# Substitutions in a minibinder against 8-oxo-dGTP diphosphatase

The target is 8-oxo-dGTP diphosphatase from Bacillales.

Target sequence: MSEQITYKIWTVCMVQKGDEVLLLNRQHDDFKGFIPPGGKVDFPESIAEGAIREVKEETGLTVRNLVYKGLYEYVNPVRKKRYMIYNYITDDFTGELIEHSKEGKPSWIKISEAMHLPMQHSIRRRFPLFFEEGTFEIHVEWDEANNREGDVSIKRT

Starting binder sequence: SEEERKARALARAQELQALIARFEKMNTEQRKAAMRRYQAAFSKANGGADPPFSPTGRTNFDEDDIPDFHEYLTVQAPINLKRAQ

Structure prediction before any mutation:
Amino acid sequence: MSEQITYKIWTVCMVQKGDEVLLLNRQHDDFKGFIPPGGKVDFPESIAEGAIREVKEETGLTVRNLVYKGLYEYVNPVRKKRYMIYNYITDDFTGELIEHSKEGKPSWIKISEAMHLPMQHSIRRRFPLFFEEGTFEIHVEWDEANNREGDVSIKRT
Amino acid sequence: SEEERKARALARAQELQALIARFEKMNTEQRKAAMRRYQAAFSKANGGADPPFSPTGRTNFDEDDIPDFHEYLTVQAPINLKRAQ
């Protein structure tokens, strides 16, 4: 019996304009959370191509000159699954924001205010690291037996 | 009270069984919507934590995500309900 490991490749791309960043306000559920543009990488596009495509789909903006910020990994050893989220930031964009996307309404929000908005754990954990020099690597192991996060490693690389 | 805790636990187990049965009869778009609803409820109950079937925090699911969620519902979620009791 071959137990294959499933890899899932995702992107996040923070778009910055001065002291503001582009976040999506999730409006379709009871827990409101803010999230940067992103999504799955479609085979066989490159990871950066996926990031650019997701920004366009979710916000209407065309971005370029993406700066790599780091890798966020989520690993479930029991289910043999690894999510690899590649994180980027850019201030080089054109176009106009769309009013709504499936992931929520895109809005420019001051970074200082964004730190206090509701966010999912994985987003809040990495949010300030987007604005530091250098890159990060975050590794989160899921504790299936206790239905919660196990070991978490955060490294500045 | 203990009676109230037992009633809540039974209700959650029945809700999970009903969700599984409905999920297995849904079309793809209905399944994605059910996943988003479950994700929102999980996050609300857990202070914004991401569930194991959506650790990215994203809601733009596709067909490839459905088996992971179904496995979570049928395998892990029942175990978690027993532990919460």

All structures and outcomes below are predictions from a structural model, plausible but untested by experiment.

1. The first round puts glycine in place of binder Ala49, a loop residue that grazes target Gln120 and His121. Computed binding goes up, and this becomes the best design so far. Gly49 makes the same faint contacts, while binder Asp50 gains a hydrogen bond to target Gln120 and binder Lys44 meets target Asp30. A more flexible backbone may help these nearby residues settle.

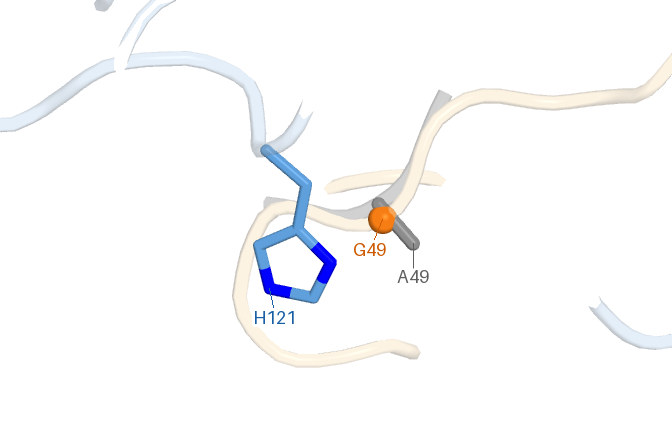
Glycine in place of Ala49 near target His121, with the old side chain gray, the new residue orange and the target blue. Only one of the repeated predictions is pictured each time, with dashes for its possible hydrogen bonds; the description keeps to bonds found in a majority of the models.

2. Glutamate goes in place of Gln30, which has no lasting target contact, and glycine in place of Pro52, which rests on target Trp142. The pair is computed to be strongly unfavorable and is discarded. The binder cannot be placed reliably, so no contacts show which substitution is responsible.

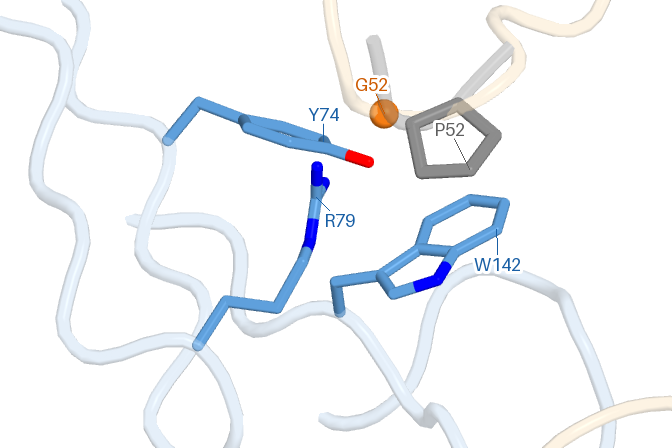
Glycine in place of Pro52, with target Tyr74, Arg79 and Trp142.

3. Glycine in place of Pro52, the loop residue against target Trp142, now comes with isoleucine in place of Val75, which brushes target Arg79 from the third helix. Computed binding goes down sharply, and neither is kept. Ile75 packs against target Arg79, but Gly52 only skims target Tyr74 and Trp142, and binder Lys44 leaves target Asp30. The lost proline packing may go uncompensated in this combination.

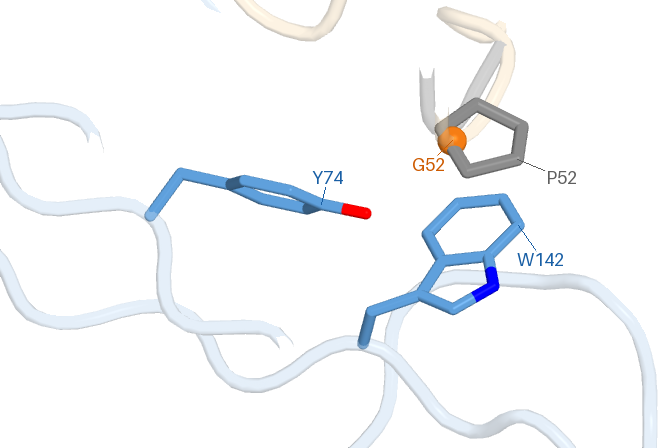
Glycine in place of Pro52, with target Tyr74 and Trp142.

4. This round tests alanine in place of Pro78, a third-helix residue with no regular partner on the target. Computed binding is about unchanged, so proline stays. Ala78 also lacks a partner. Elsewhere, gains such as binder Phe42 against target Trp142 may offset lost hydrogen bonds to target Gln120 and His121.

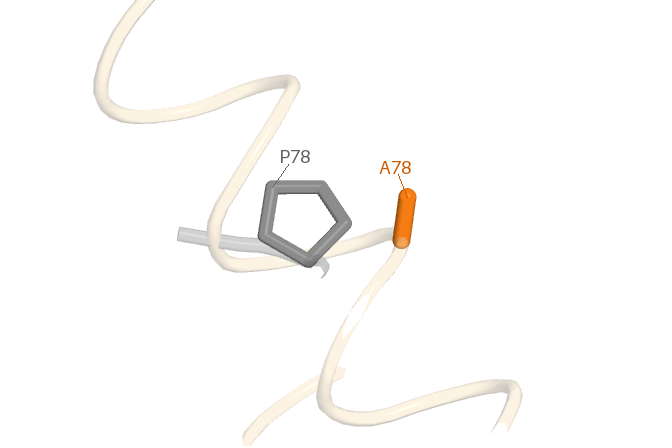
Alanine in place of Pro78, with the old binder laid onto the new pose and no target residue close enough to draw.

5. Three substitutions come together: glycine in place of Pro52, glutamate in place of Tyr72 and alanine in place of Pro78. Of the old residues, only Pro52 steadily touches the target, at Trp142. The set is computed to be favorable, and all three are carried forward. Glu72 forms a salt bridge with target Arg79, and the backbones of Gly52 and binder Gly57 hydrogen-bond to target Tyr74 and Arg26, respectively. These polar contacts may make up for the missing proline in a way that rounds 2 and 3 do not, though no single substitution can be credited.

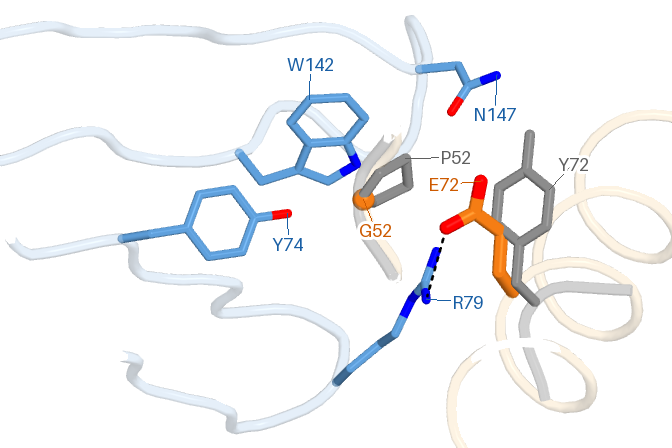
Glycine in place of Pro52 and glutamate in place of Tyr72, with target Tyr74, Arg79, Trp142 and Asn147.

6. The binder takes arginine in place of Thr59, isoleucine in place of Asp65 and glutamine in place of Glu71. Thr59 touches target Arg26 and hydrogen-bonds to target Glu103, while Asp65 and Glu71 form salt bridges with target Lys40 and Lys81, respectively. Computed binding goes far down, and the set is dropped. No dependable pose emerges, but removing two acids and adding a base probably suits these target lysines poorly.

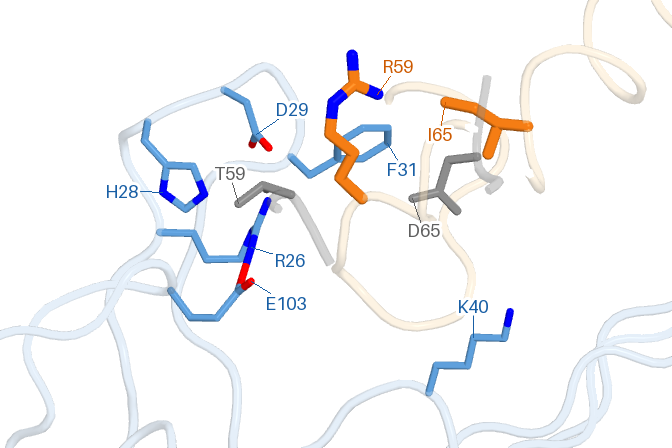
Arginine in place of Thr59 and isoleucine in place of Asp65, with target residues including Arg26, Lys40 and Glu103.

7. Aspartate goes in place of Gln76, which lies against target Asn147 and hydrogen-bonds to the backbone and side chain of target Glu144. The change is computed to be highly unfavorable, so glutamine remains. The binder's position becomes uncertain. Aspartate is shorter, lacks the amide hydrogen-bond donor and would bring negative charge toward target Glu144, any of which could explain the loss.

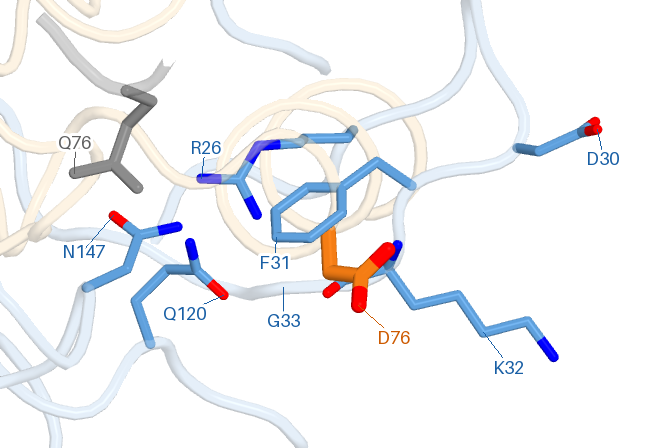
Aspartate in place of Gln76, laid onto the earlier design's pose, with target residues including Phe31, Gln120 and Asn147.

8. Next is asparagine in place of Gln39, a second-helix residue without a persistent target contact. Computed binding goes down steeply, and the substitution is set aside. The model finds no trustworthy pose, and the contacts do not explain the result. Asparagine's weaker tendency to form helices is one possible cause.

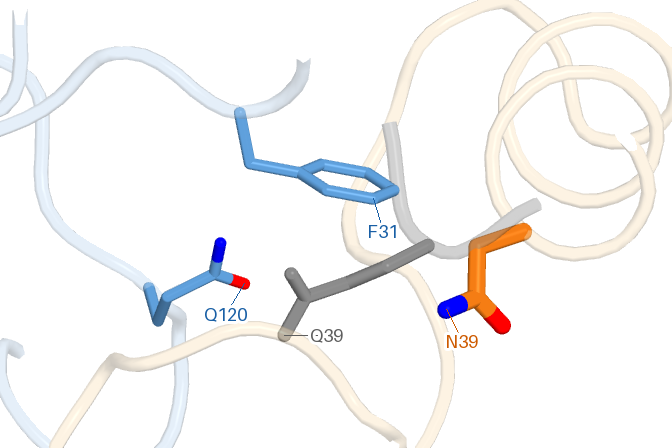
Asparagine in place of Gln39, with target Phe31 and Gln120.

9. This round combines tyrosine in place of Phe42, lysine in place of Arg58 and arginine in place of Gln76. Phe42 rests on target Trp142, and Gln76 bonds to target Glu144. Binder Arg58 lies among target Trp10, Ile35 and Glu103, hydrogen-bonds to the target backbone at Pro36 and Gly38, and forms a salt bridge with target Glu58. The combination is computed to be very unfavorable and is not kept. The variant has no reliable pose. Lysine retains the charge but may be unable to reproduce arginine's hydrogen bonds, although the other substitutions could matter as much.

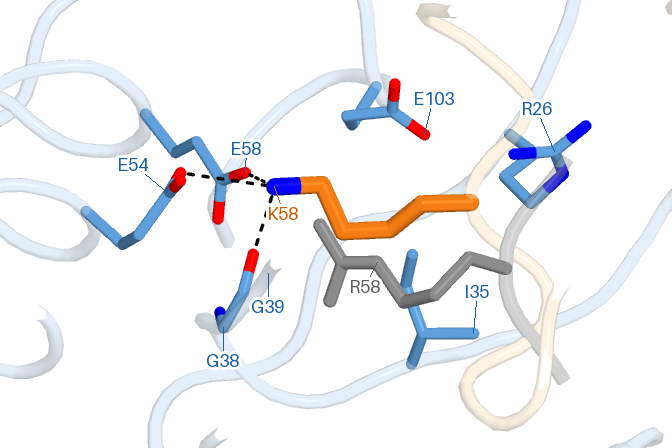
Lysine in place of binder Arg58, with target residues including Ile35, Gly38, Glu58 and Glu103.

10. Aspartate goes in place of both Thr56 and Asn60 in the loop. Thr56 sits against target Trp10, Tyr83 and Ile85, while Asn60 touches target Lys102 and bonds through its backbone to target Glu103. Computed binding holds roughly level, leaving the best design so far unchanged. Asp56 hydrogen-bonds to target Ser122 and forms a salt bridge with target Arg126, whereas Asp60 sits near the like charge of target Glu103. Attraction and repulsion may roughly cancel.

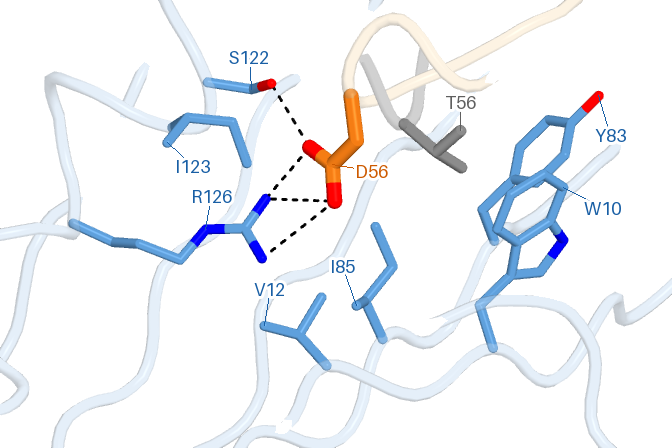
Aspartate in place of Thr56, with target residues including Trp10, Tyr83, Ser122 and Arg126.

11. The third helix receives lysine in place of Pro67, which has no stable target contact, and isoleucine in place of Val75, which now touches target Glu144. Computed binding goes up, and both join the best design so far. Ile75 reaches target Arg79 as well as Glu144, Lys67 finds no partner, and the backbones of binder Pro55 and Thr56 bond to target Gln120. Broader packing or a more regular helix may help. Since Ile75 also appears in the unfavorable round 3, any benefit from it may depend on its surroundings.

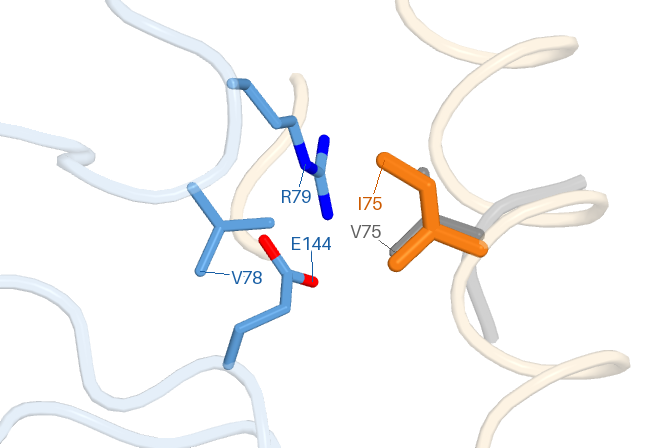
Isoleucine in place of Val75, with target Val78, Arg79 and Glu144.

12. The substitutions are glutamine in place of Ser43, glutamate in place of Asp62 and valine in place of Arg83. The old residues respectively touch target Phe31, pair with target Lys40 and bond to the backbone of target Ala145. There is little change in computed binding, and none is adopted. Gln43 adds a hydrogen bond to target Arg26, Glu62 keeps the salt bridge, and binder Asp64 pairs with target Lys8 and Lys40. Val83 loses its contact, so gains and losses may balance.

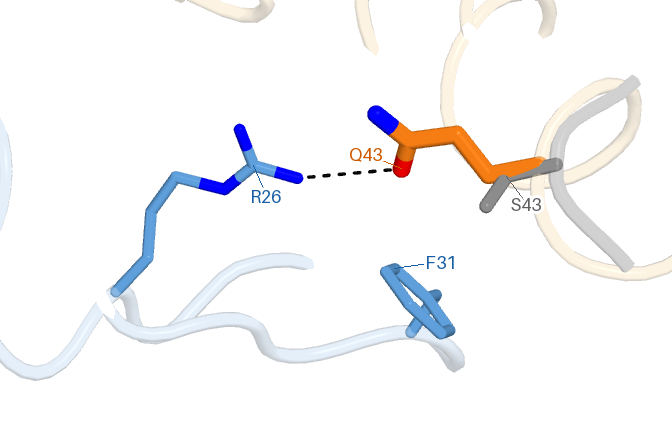
Glutamine in place of Ser43, with target Arg26 and Phe31.

13. Methionine goes in place of Arg58, aspartate in place of Glu71 and alanine in place of Arg83. Binder Arg58 holds its network around target Gly38 and Glu58, Glu71 pairs with target Lys81, and Arg83 bonds to target Ala145. Computed binding goes down by a wide margin, and all three are rejected. Met58 still lies against target Trp10 and Ile35 but makes none of arginine's polar contacts. Asp71 only grazes target Arg79, and Ala83 has no partner. Hydrophobic packing apparently cannot make up for the combined loss of salt bridges and hydrogen bonds.

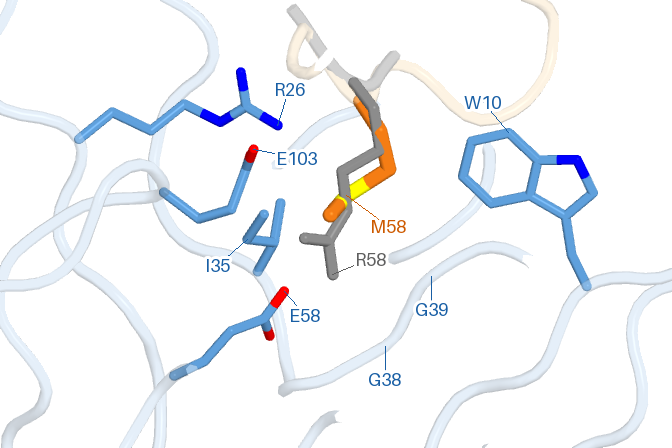
Methionine in place of binder Arg58, with target residues including Trp10, Ile35, Gly38 and Glu58.

14. This round puts threonine in place of Tyr38, arginine in place of Pro55 and asparagine in place of Asp68. Tyr38 lightly touches target Asn147, Pro55 nestles against target Tyr74 and Tyr83, and Asp68 bridges target Lys8 and Lys81. The trio is computed to be strongly unfavorable and is discarded. With the pose unresolved, the cause is uncertain, but arginine may fit poorly against the tyrosines, and neutral asparagine cannot form salt bridges.

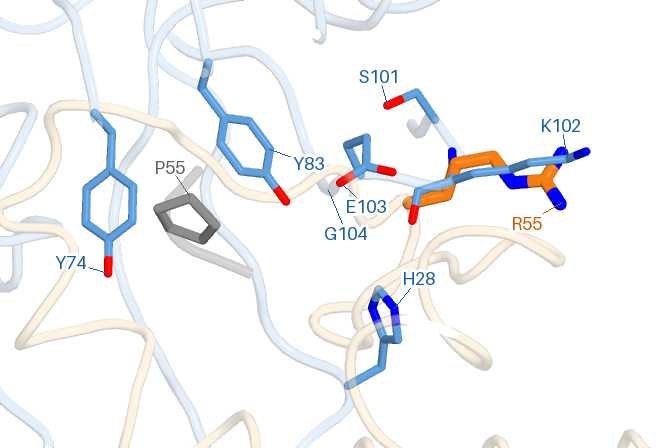
Arginine in place of Pro55, laid onto the earlier design's pose, with target residues including Tyr74, Tyr83 and Glu103.

15. Glutamine goes in place of Asp68, the partner of target Lys8 and Lys81, and lysine in place of Ile79, which leans on target Glu144. Computed binding goes down greatly, so neither is retained. Gln68 hydrogen-bonds to target Lys81 but loses the salt bridges, and binder Glu71 also stops pairing with that lysine. Lys79 bonds to the backbone of target Ala145. Poorer charge complementarity is a likely cause, though the two substitutions are not separated.

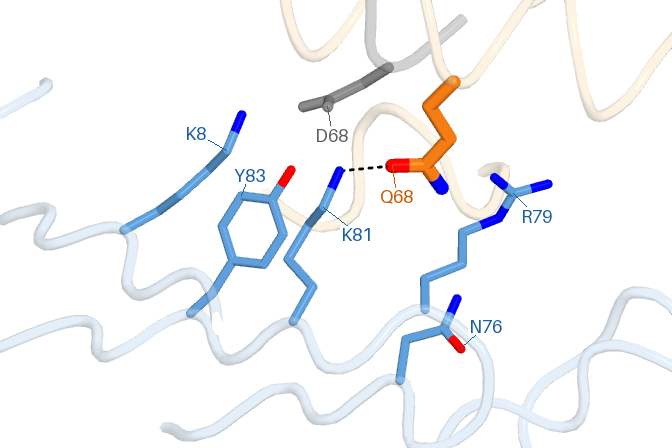
Glutamine in place of Asp68, with target residues including Lys8, Arg79 and Lys81.

The best design overall comes from round 11, and its computed binding is far above that of the start. It carries the new residues Gly49, Gly52, Lys67, Glu72, Ile75 and Ala78.

Final binder sequence: SEEERKARALARAQELQALIARFEKMNTEQRKAAMRRYQAAFSKANGGGDPGFSPTGRTNFDEDDIKDFHEELTIQAAINLKRAQ

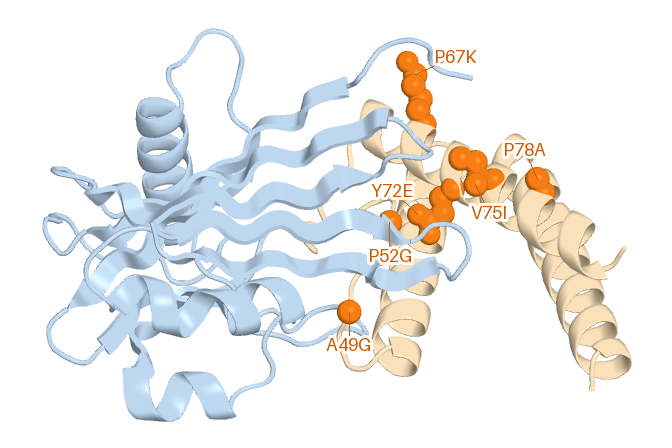
The whole final complex, with the target pale blue, the binder pale orange and side chains that differ from the start as orange spheres.

The predictions favor a binder that pairs a closely fitted loop with an acidic third helix. In the loop, they favor arginine at 58, bonded to the target's backbone and Glu58, and proline at 55 against target Tyr74 and Tyr83. Glycine is favorable at 49, but at 52 only in one of the combinations tried. Acids at binder positions 62, 65, 68, 71 and 72 complement target Lys8, Lys40, Arg79 and Lys81. Near target Trp142, Glu144 and Asn147, the favored design offers an aromatic ring at 42, aliphatic side chains at 75 and 79, and a hydrogen-bonding glutamine at 76.

Binder positions 43, 56, 60, 62 and 83 appear to tolerate some change. The predictions argue directly against aspartate at 76 and asparagine at 39, even though the latter position has no steady target contact. On the evidence of combined substitutions only, they also discourage replacing binder Arg58 or Pro55, or neutralizing the acids at 65, 68 and 71.